Student: The target is a coil containing protein from unclassified Zobellviridae, or possibly one domain of it.

Target sequence: MATSKITMAHAQGISGYDANGVRFGVFHGQIVDLKKTPSGCNIILETGEKISMDMCFNRLGKILKDTRGQ

Starting antibody Fv, numbered sequentially along each chain: VH: EVQLVQSGGDLVQPGGSLRLSCAVSGFTFSSYSMTWVRQAPGRGLEWVSLITTASVTYYADSVKGRFTISRDNSKNTLYLQMNSLRVEDTAVYYCARRLRLFSSEGNGGYWGQGTLVTVSS VL: DIQMTQSPSALSASVGDRVTITCQASQDILTFLNWYQQKPGKAPKLLIYDASKLQTGVPSRFSGGGSGTDFTFTISSLQPEDIATYYCHQGVSAPETFGQGTKVELK

Predicted starting complex, target first:
């Protein structure tokens, strides 16, 4: 059951809650890798920081591309 | 004008070491992740390594533990330290500015001219 | 890791021909796919990014399409200067990976 969610999406980035319910915010430019996992997806940042999402890769990737375009 | 000027290629014996350099101008070097990509003679392109703007590093499995990517932002220079070289490391090595995942425009496709590393007895 | 499978590995075509190259990813990569052209002795040149977007300065006879796992690259009317090897590439997930390449030759 997915517990992560995106609560705000805008041209510069997204924010929401990760798979552990921890609040996060990232700019599109901070993302170095988007890694598929068995339970969802990890967002990997320029700092090496990892945001674990139980949202599927395709859904998260589409949100990120669509909000960058908007 | 963007330029990535490479140096350091040579002929070395197996087990040897070599450091490649990539001098960058024409963009704010510290703001971009950088990559190394290699191409063995007559073969396709192979990604080697990535270094982020925060100097976090990633490597292809074939070079992990032997190669070290680094950057010196004060000198606008990217490096690849290659240790324990093997014959299969023989290739032209390219430095490149990494394509951004979420850029609203093209990344320009900025690559160095390539430098040949030959590993043979 | 994401594997990129390109086909054909080589083709011969005449000036003016339509050339189509395909690339298949081992997992869904949305539109995170790029196409490079490489001529002998030269660094690769980015032609297409984000599956279908033409890089600045690239002639309009080049185009790309697809999403998910299946992608195509098309030269609408082959010119002599288009003789090169073409590579698809994904940079969405490390290790970044390239297709095997497609050599395009004049018939």
């Amino acid at each position: 059951m997915a517990t992560s969610k995106i609560t705000m999406a805008h041209a510069q980035g997204i924010s929401g809650y990760d798979a552990n319910g921890v609040r996060f915010g990232v700019f599109h430019g901070q993302i170095v890798d988007l890694k598929k996992t068995p339970s969802g997806c990890n967002i990997i940042l320029e700092t090496g920081e990892k945001i674990s999402m139980d949202m599927c890769f395709n859904r998260l990737g589409k949100i990120l591309k669509d909000t960058r375009g908007q | 004008e963007v330029q990535l000027v490479q140096s350091g290629g040579d002929l070395v014996q197996p087990g040897g070491s070599l450091r490649l350099s990539c001098a960058v101008s024409g963009f704010t070097f510290s703001s971009y992740s950088m990559t190394w990509v290699r191409q063995a003679p007559g073969r396709g392109l192979e990604w080697v390594s990535l270094i982020t703007t925060a100097s976090v590093t990633y490597y292809a499995d074939s070079v992990k533990g032997r190669f070290t990517i680094s950057r010196d932002n004060s000198k606008n220079t990217l490096y690849l330290q290659m240790n324990s070289l093997r014959v299969e490391d023989t290739a032209v090595y390219y430095c490149a500015r990494r394509l951004r995942l979420f850029s609203s425009e093209g990344n320009g496709g900025y690559w160095g001219q390539g430098t040949l590393v030959t590993v043979s007895s | 890791d994401i594997q990129m499978t390109q086909s054909p590995s080589a083709l011969s075509a005449s000036v003016g021909d339509r050339v189509t190259i395909t690339c298949q990813a081992s997992q869904d990569i949305l539109t995170f796919l790029n196409w490079y052209q490489q001529k002998p002795g030269k660094a690769p040149k980015l032609l297409i990014y984000d599956a279908s977007k033409l890089q600045t300065g690239v002639p309009s006879r080049f185009s790309g399409g697809g999403s998910g796992t299946d992608f195509t690259f098309t030269i609408s009317s082959l010119q002599p200067e288009d003789i090169a090897t073409y590579y698809c590439h994904q940079g969405v997930s490390a290790p970044e990976t390239f297709g095997q390449g497609t050599k395009v030759e004049l018939k």

Tutor: Every structure and outcome here comes from a computational prediction, not from a measurement.

Student: The first variant is H:Thr52Leu/H:Phe102Arg. Heavy-chain Thr52 packs against the target's Glu46 and hydrogen-bonds to its backbone. H:Phe102 lies against the target's His28, Ile31, Leu64, Lys65 and Arg68, with a backbone bond to Arg68. Does the pair raise predicted binding?

Tutor: It doesn't; it lowers it, leaving no reliable pose. Leucine lacks threonine's hydroxyl, and arginine brings positive charge near Lys65 and Arg68, so either could be responsible.

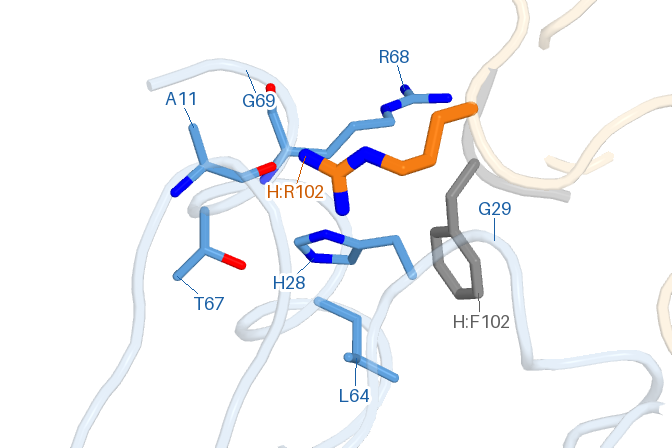
H:Phe102Arg overlaid on the earlier pose near His28, Leu64 and Arg68, with the old side chain gray, the new orange and target residues blue. Throughout, dashed lines are the polar contacts of just the one model drawn; a bond that most other predictions lack is treated as absent in the text.

Student: Next is H:Ala54Gly/H:Phe102Ile. H:Ala54 only grazes the target's Glu46 and Thr47. Is this variant predicted to bind more tightly than the start?

Tutor: No, less tightly, and its placement is uncertain. Glycine may loosen the loop, or isoleucine may cover less surface than the ring.

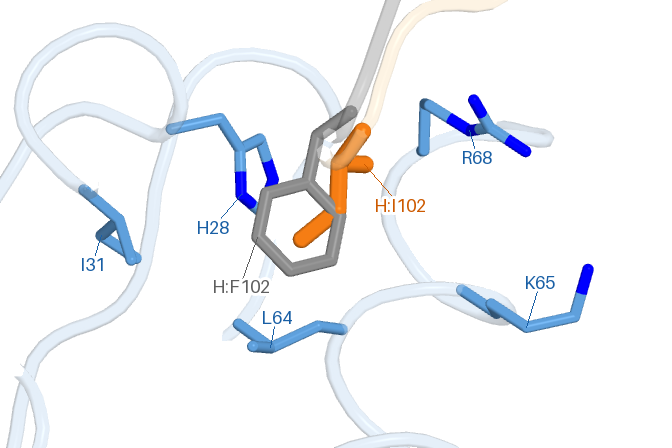
H:Phe102Ile with the target's His28, Ile31, Leu64, Lys65 and Arg68.

Student: L:Phe32 rests against the target's Lys65, and L:Ser93 brushes Asp33, Leu34 and Lys35. What does L:Phe32Met/L:Ser93Gln do?

Tutor: It weakens predicted binding. With no trustworthy pose, the contacts can't tell us why.

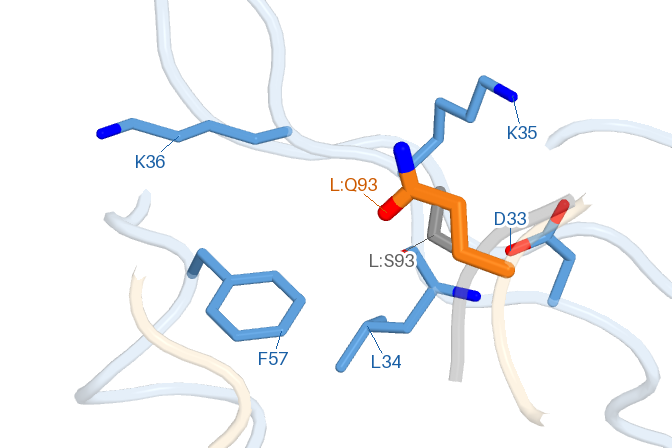
L:Ser93Gln overlaid on the earlier pose beside the target's Asp33, Leu34 and Lys35.

Student: L:Val92, in CDR-L3, packs against the target's Phe57 and forms a backbone-to-backbone hydrogen bond with Leu34. True or false: L:Val92Leu would boost affinity.

Tutor: True, predicted affinity goes up, and we keep this mutation. Yet the leucine only skims the target, and L:Ala94 loses its backbone bonds. Meanwhile H:Leu101 gains packing on the target's Ile31 and Val32 and a backbone bond to Arg68, so the benefit may come from the whole antibody settling differently.

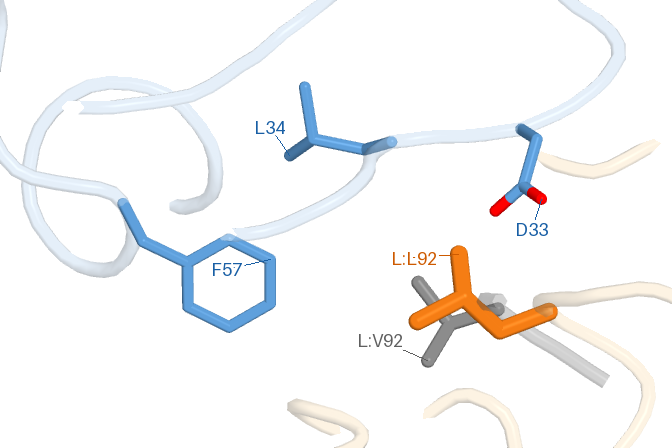
L:Val92Leu with the target's Asp33, Leu34 and Phe57.

Student: L:Phe32 still lies on the target's Lys65, while L:Ala94 now just grazes Asp33 and Lys35. Say whether L:Phe32Pro/L:Ala94Val raises binding.

Tutor: It doesn't; predicted binding falls. The valine's backbone bonds to Asp33 and Lys35, but the proline makes no lasting contact. H:Leu101 leaves the target's Ile31 and Val32, and H:Arg100 packs against the like-charged Arg68. Those costs may outweigh the gains.

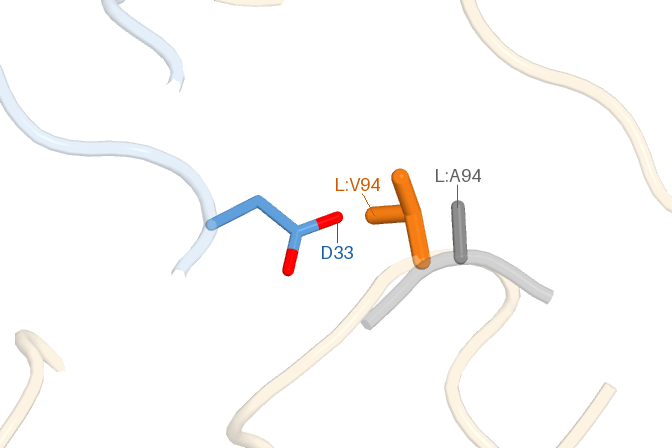
L:Ala94Val beside the target's Asp33.

Student: L:Leu92 lightly touches the target's Val32 to Leu34 and Phe57, and L:Ser93 hydrogen-bonds to Asp33. Does L:Leu92Tyr/L:Ser93Tyr bind more tightly than the best design so far?

Tutor: No, far less tightly in the prediction, with no dependable pose. Two adjacent large rings may crowd this target strand.

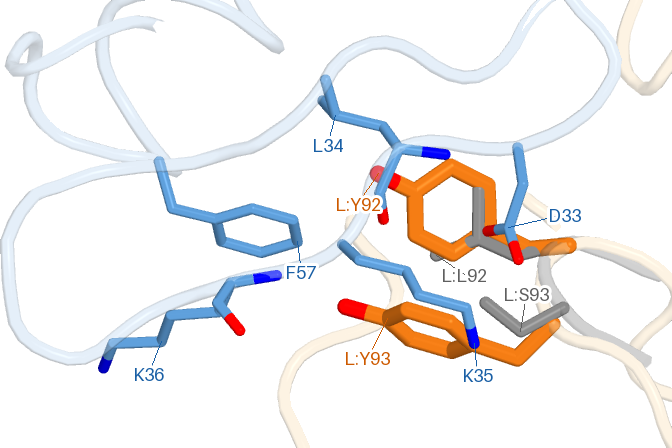
L:Leu92Tyr/L:Ser93Tyr overlaid on the earlier pose near the target's Asp33, Leu34, Lys35 and Phe57.

Student: What about H:Phe102Ile alone? The CDR-H3 ring still touches the target's His28, Ile31, Leu64, Lys65 and Arg68.

Tutor: It greatly weakens predicted binding, and the pose becomes uncertain. This time the mutation is isolated. Hydrophobicity alone seems insufficient: a broad, flat ring probably spans this patch better than a branched side chain.

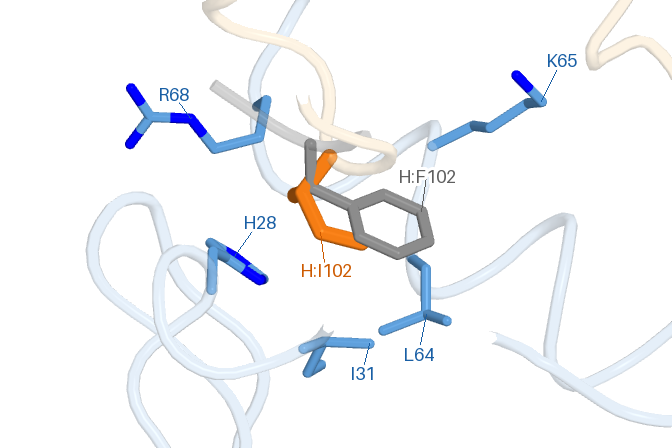
H:Phe102Ile amid the target's His28, Ile31, Leu64, Lys65 and Arg68.

Student: True or false: L:Ala94Val alone, where alanine grazes the target's Asp33 and Lys35, would boost affinity.

Tutor: False; predicted affinity goes down. The valine's backbone bonds to both residues, and L:Ser93 gains a bond to Lys35, so the contacts don't explain the drop.

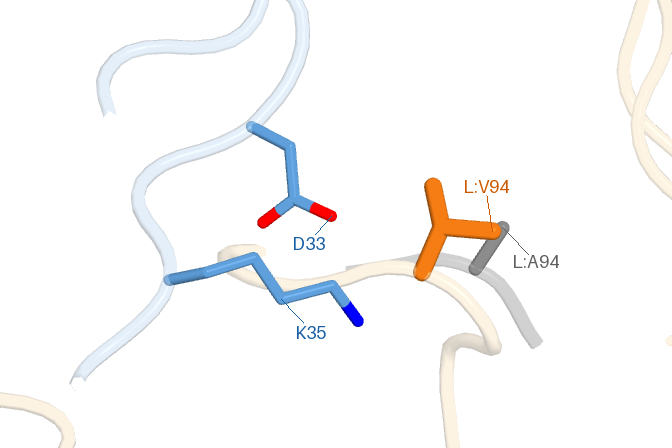
L:Ala94Val with the target's Asp33 and Lys35.

Student: L:Asp50 forms salt bridges with the target's Lys65 and Arg68, and L:Leu92 sits lightly near Phe57. Does L:Asp50Ser/L:Leu92Arg raise binding?

Tutor: It doesn't; predicted binding falls steeply, with no credible pose. Serine can't form those salt bridges, and arginine puts charge beside a largely hydrophobic spot. Either could contribute.

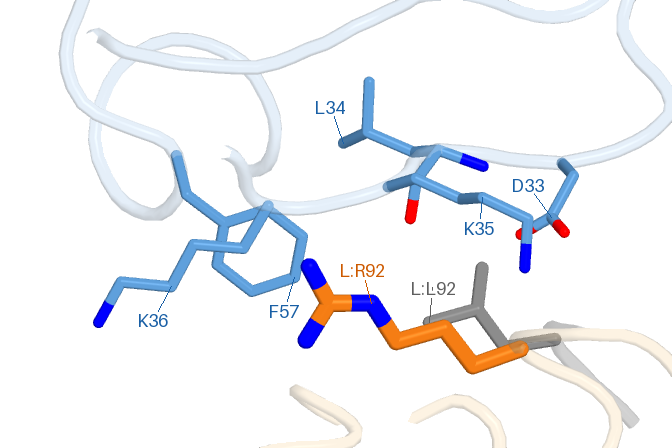
L:Leu92Arg overlaid on the earlier pose near the target's Leu34, Lys35 and Phe57.

Student: Now H:Thr52Ser/L:Phe32Glu, replacing the threonine bonded to the target's Glu46 and the ring against Lys65. Does it bind more tightly?

Tutor: No, it is predicted to bind less tightly. Serine keeps threonine's contacts, and glutamate both packs against Lys65 and forms a salt bridge with it. H:Leu101 loses its bond to the target's Arg68, but the cause is unclear. An added salt bridge guarantees nothing.

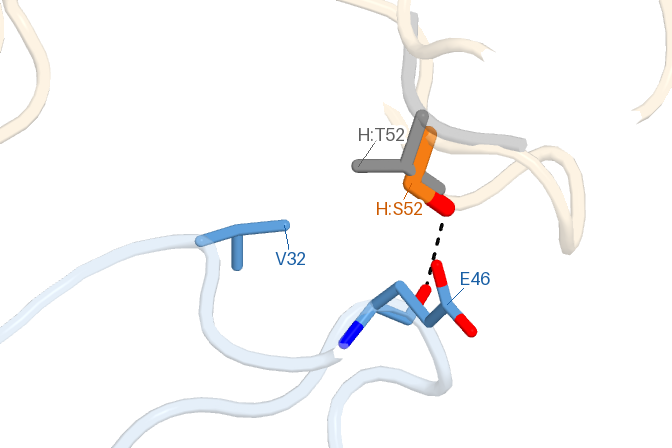
H:Thr52Ser with the target's Val32 and Glu46.

Student: L:Ser93 hydrogen-bonds to the target's Asp33, while L:Pro95 has no regular contact. What does L:Ser93His/L:Pro95Ile do?

Tutor: It strengthens predicted binding greatly, and both mutations carry forward. Histidine keeps the bond and packs against Asp33 and Lys35. L:Leu92 now packs on the target's Phe57, and L:Ala94 regains its backbone bond to Asp33. Isoleucine makes no lasting contact, but removing proline may free the loop, so neither mutation gets sole credit.

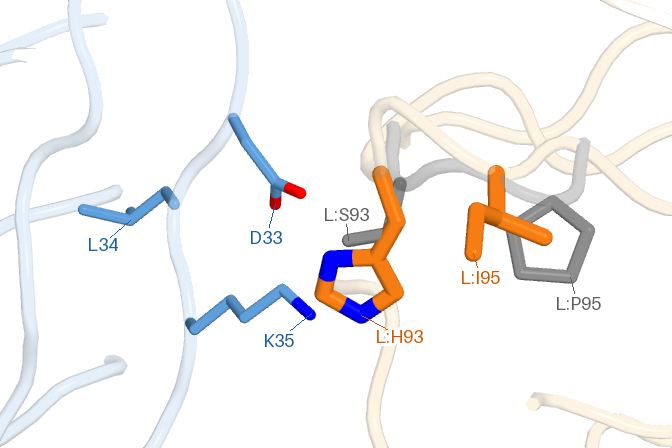
L:Ser93His/L:Pro95Ile with the target's Asp33, Leu34 and Lys35.

Student: H:Ser103 brushes the target's Arg68, and H:Ser104 has no persistent contact. True or false: H:Ser103Ala/H:Ser104Pro would boost affinity.

Tutor: False; predicted affinity stays about level, so we keep the serines. Alanine grazes the target's His28 and Arg68, and proline meets Gly69. These contacts are probably too peripheral to matter.

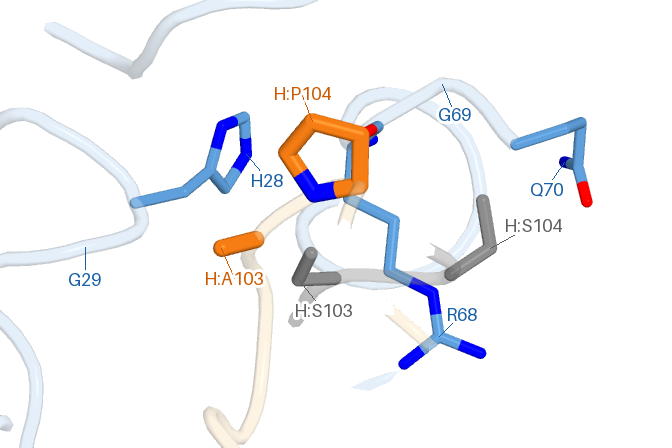
H:Ser103Ala/H:Ser104Pro near the target's His28, Arg68 and Gly69, with the old binder overlaid on the new pose.

Student: Does H:Ser104Pro alone, replacing that unengaged serine, raise binding?

Tutor: It doesn't; predicted binding is essentially flat. Proline again meets the target's Gly69, which apparently offers little to grip.

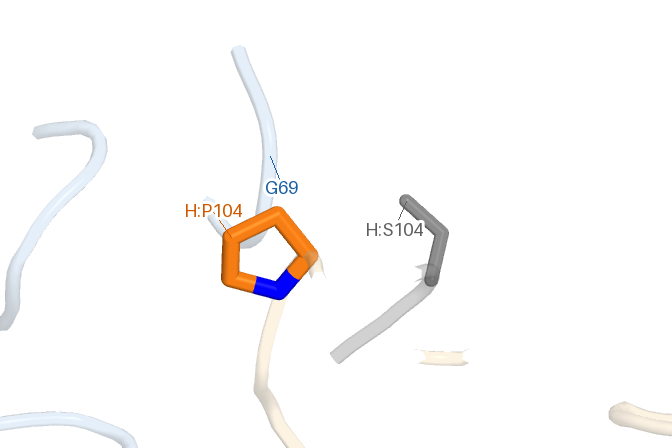
H:Ser104Pro beside the target's Gly69.

Student: L:Phe32 remains against the target's Lys65, and L:Ala94 has its backbone bond to Asp33. Does L:Phe32Pro/L:Ala94Val bind more tightly than the best design so far?

Tutor: Yes, more tightly in the prediction, and both are kept. Valine retains the bond and packs against the target's Val32, while proline again has no lasting contact. H:Ala54 packs on the target's Glu46, though H:Ser33 and H:Thr53 each lose a bond to it. This pair hurt earlier, so L:His93 and L:Ile95 may position the loop to use the valine.

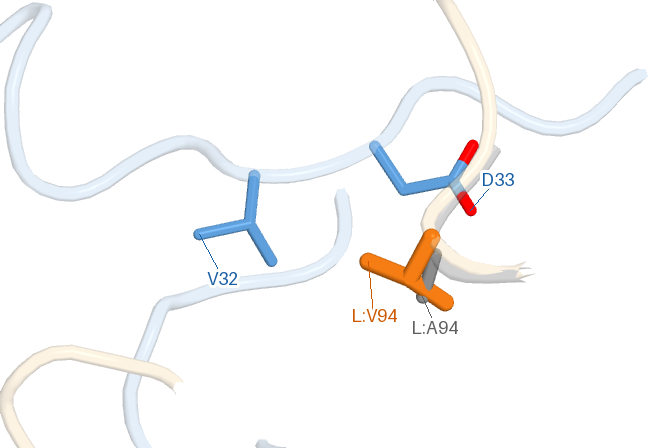
L:Ala94Val with the target's Val32 and Asp33.

Student: H:Arg98 hydrogen-bonds to the backbone of the target's Val32. What does H:Arg98Gly do?

Tutor: It weakens predicted binding. Glycine makes no steady contact, though H:Leu101 picks up packing on the target's Asp33. Losing the bond and loosening CDR-H3 are plausible causes.

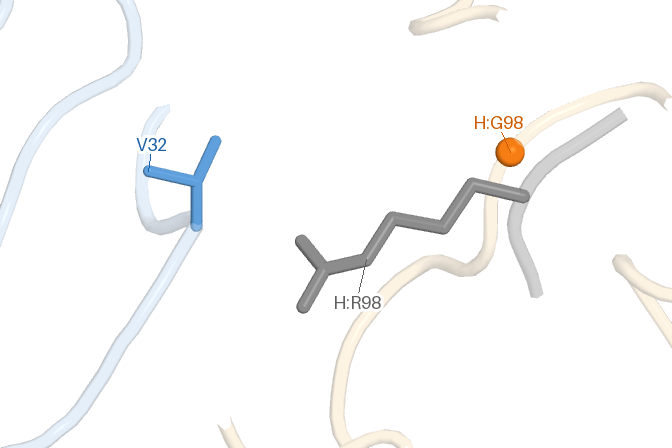
H:Arg98Gly near the target's Val32.

Student: Which design is best overall?

Tutor: The one carrying L:Phe32Pro/L:Val92Leu/L:Ser93His/L:Ala94Val/L:Pro95Ile. It is predicted to bind far better than the start, with a confidently modelled interface.

Final sequence: VH: EVQLVQSGGDLVQPGGSLRLSCAVSGFTFSSYSMTWVRQAPGRGLEWVSLITTASVTYYADSVKGRFTISRDNSKNTLYLQMNSLRVEDTAVYYCARRLRLFSSEGNGGYWGQGTLVTVSS VL: DIQMTQSPSALSASVGDRVTITCQASQDILTPLNWYQQKPGKAPKLLIYDASKLQTGVPSRFSGGGSGTDFTFTISSLQPEDIATYYCHQGLHVIETFGQGTKVELK

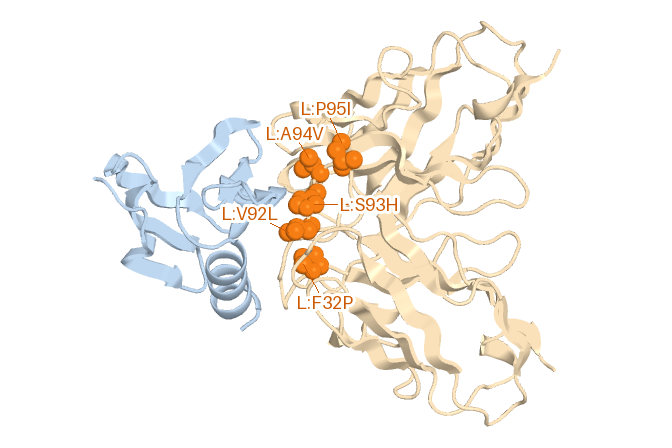
The whole final complex, with the target pale blue, the binder pale orange and side chains that differ from the start as orange spheres.

Student: What does this target want from a binder?

Tutor: Along the target's Val32 to Lys35 strand, the predictions favor H:Arg98 reaching the backbone, hydrophobic H:Leu101, and a CDR-L3 combining Leu92, hydrogen-bonding His93, Val94 and Ile95. On the target's helix, they favor an aromatic H:Phe102 against Leu64 and Lys65. The best design also keeps acidic L:Asp50 and polar L:Thr31 at Lys65, L:Asp28 and L:Leu30 at Phe57 and Asn58, and the hydroxyls of H:Thr52 and H:Thr53 at Glu46.

The predictions disfavor isoleucine at H:102 and glycine at H:98. Arginine at H:102, tyrosines at L:92 and L:93, and L:Asp50Ser/L:Leu92Arg also fare poorly, though only as paired mutations. L:Val94 appears in an improvement only alongside L:Pro32, L:His93 and L:Ile95, so judge each mutation with its neighbors.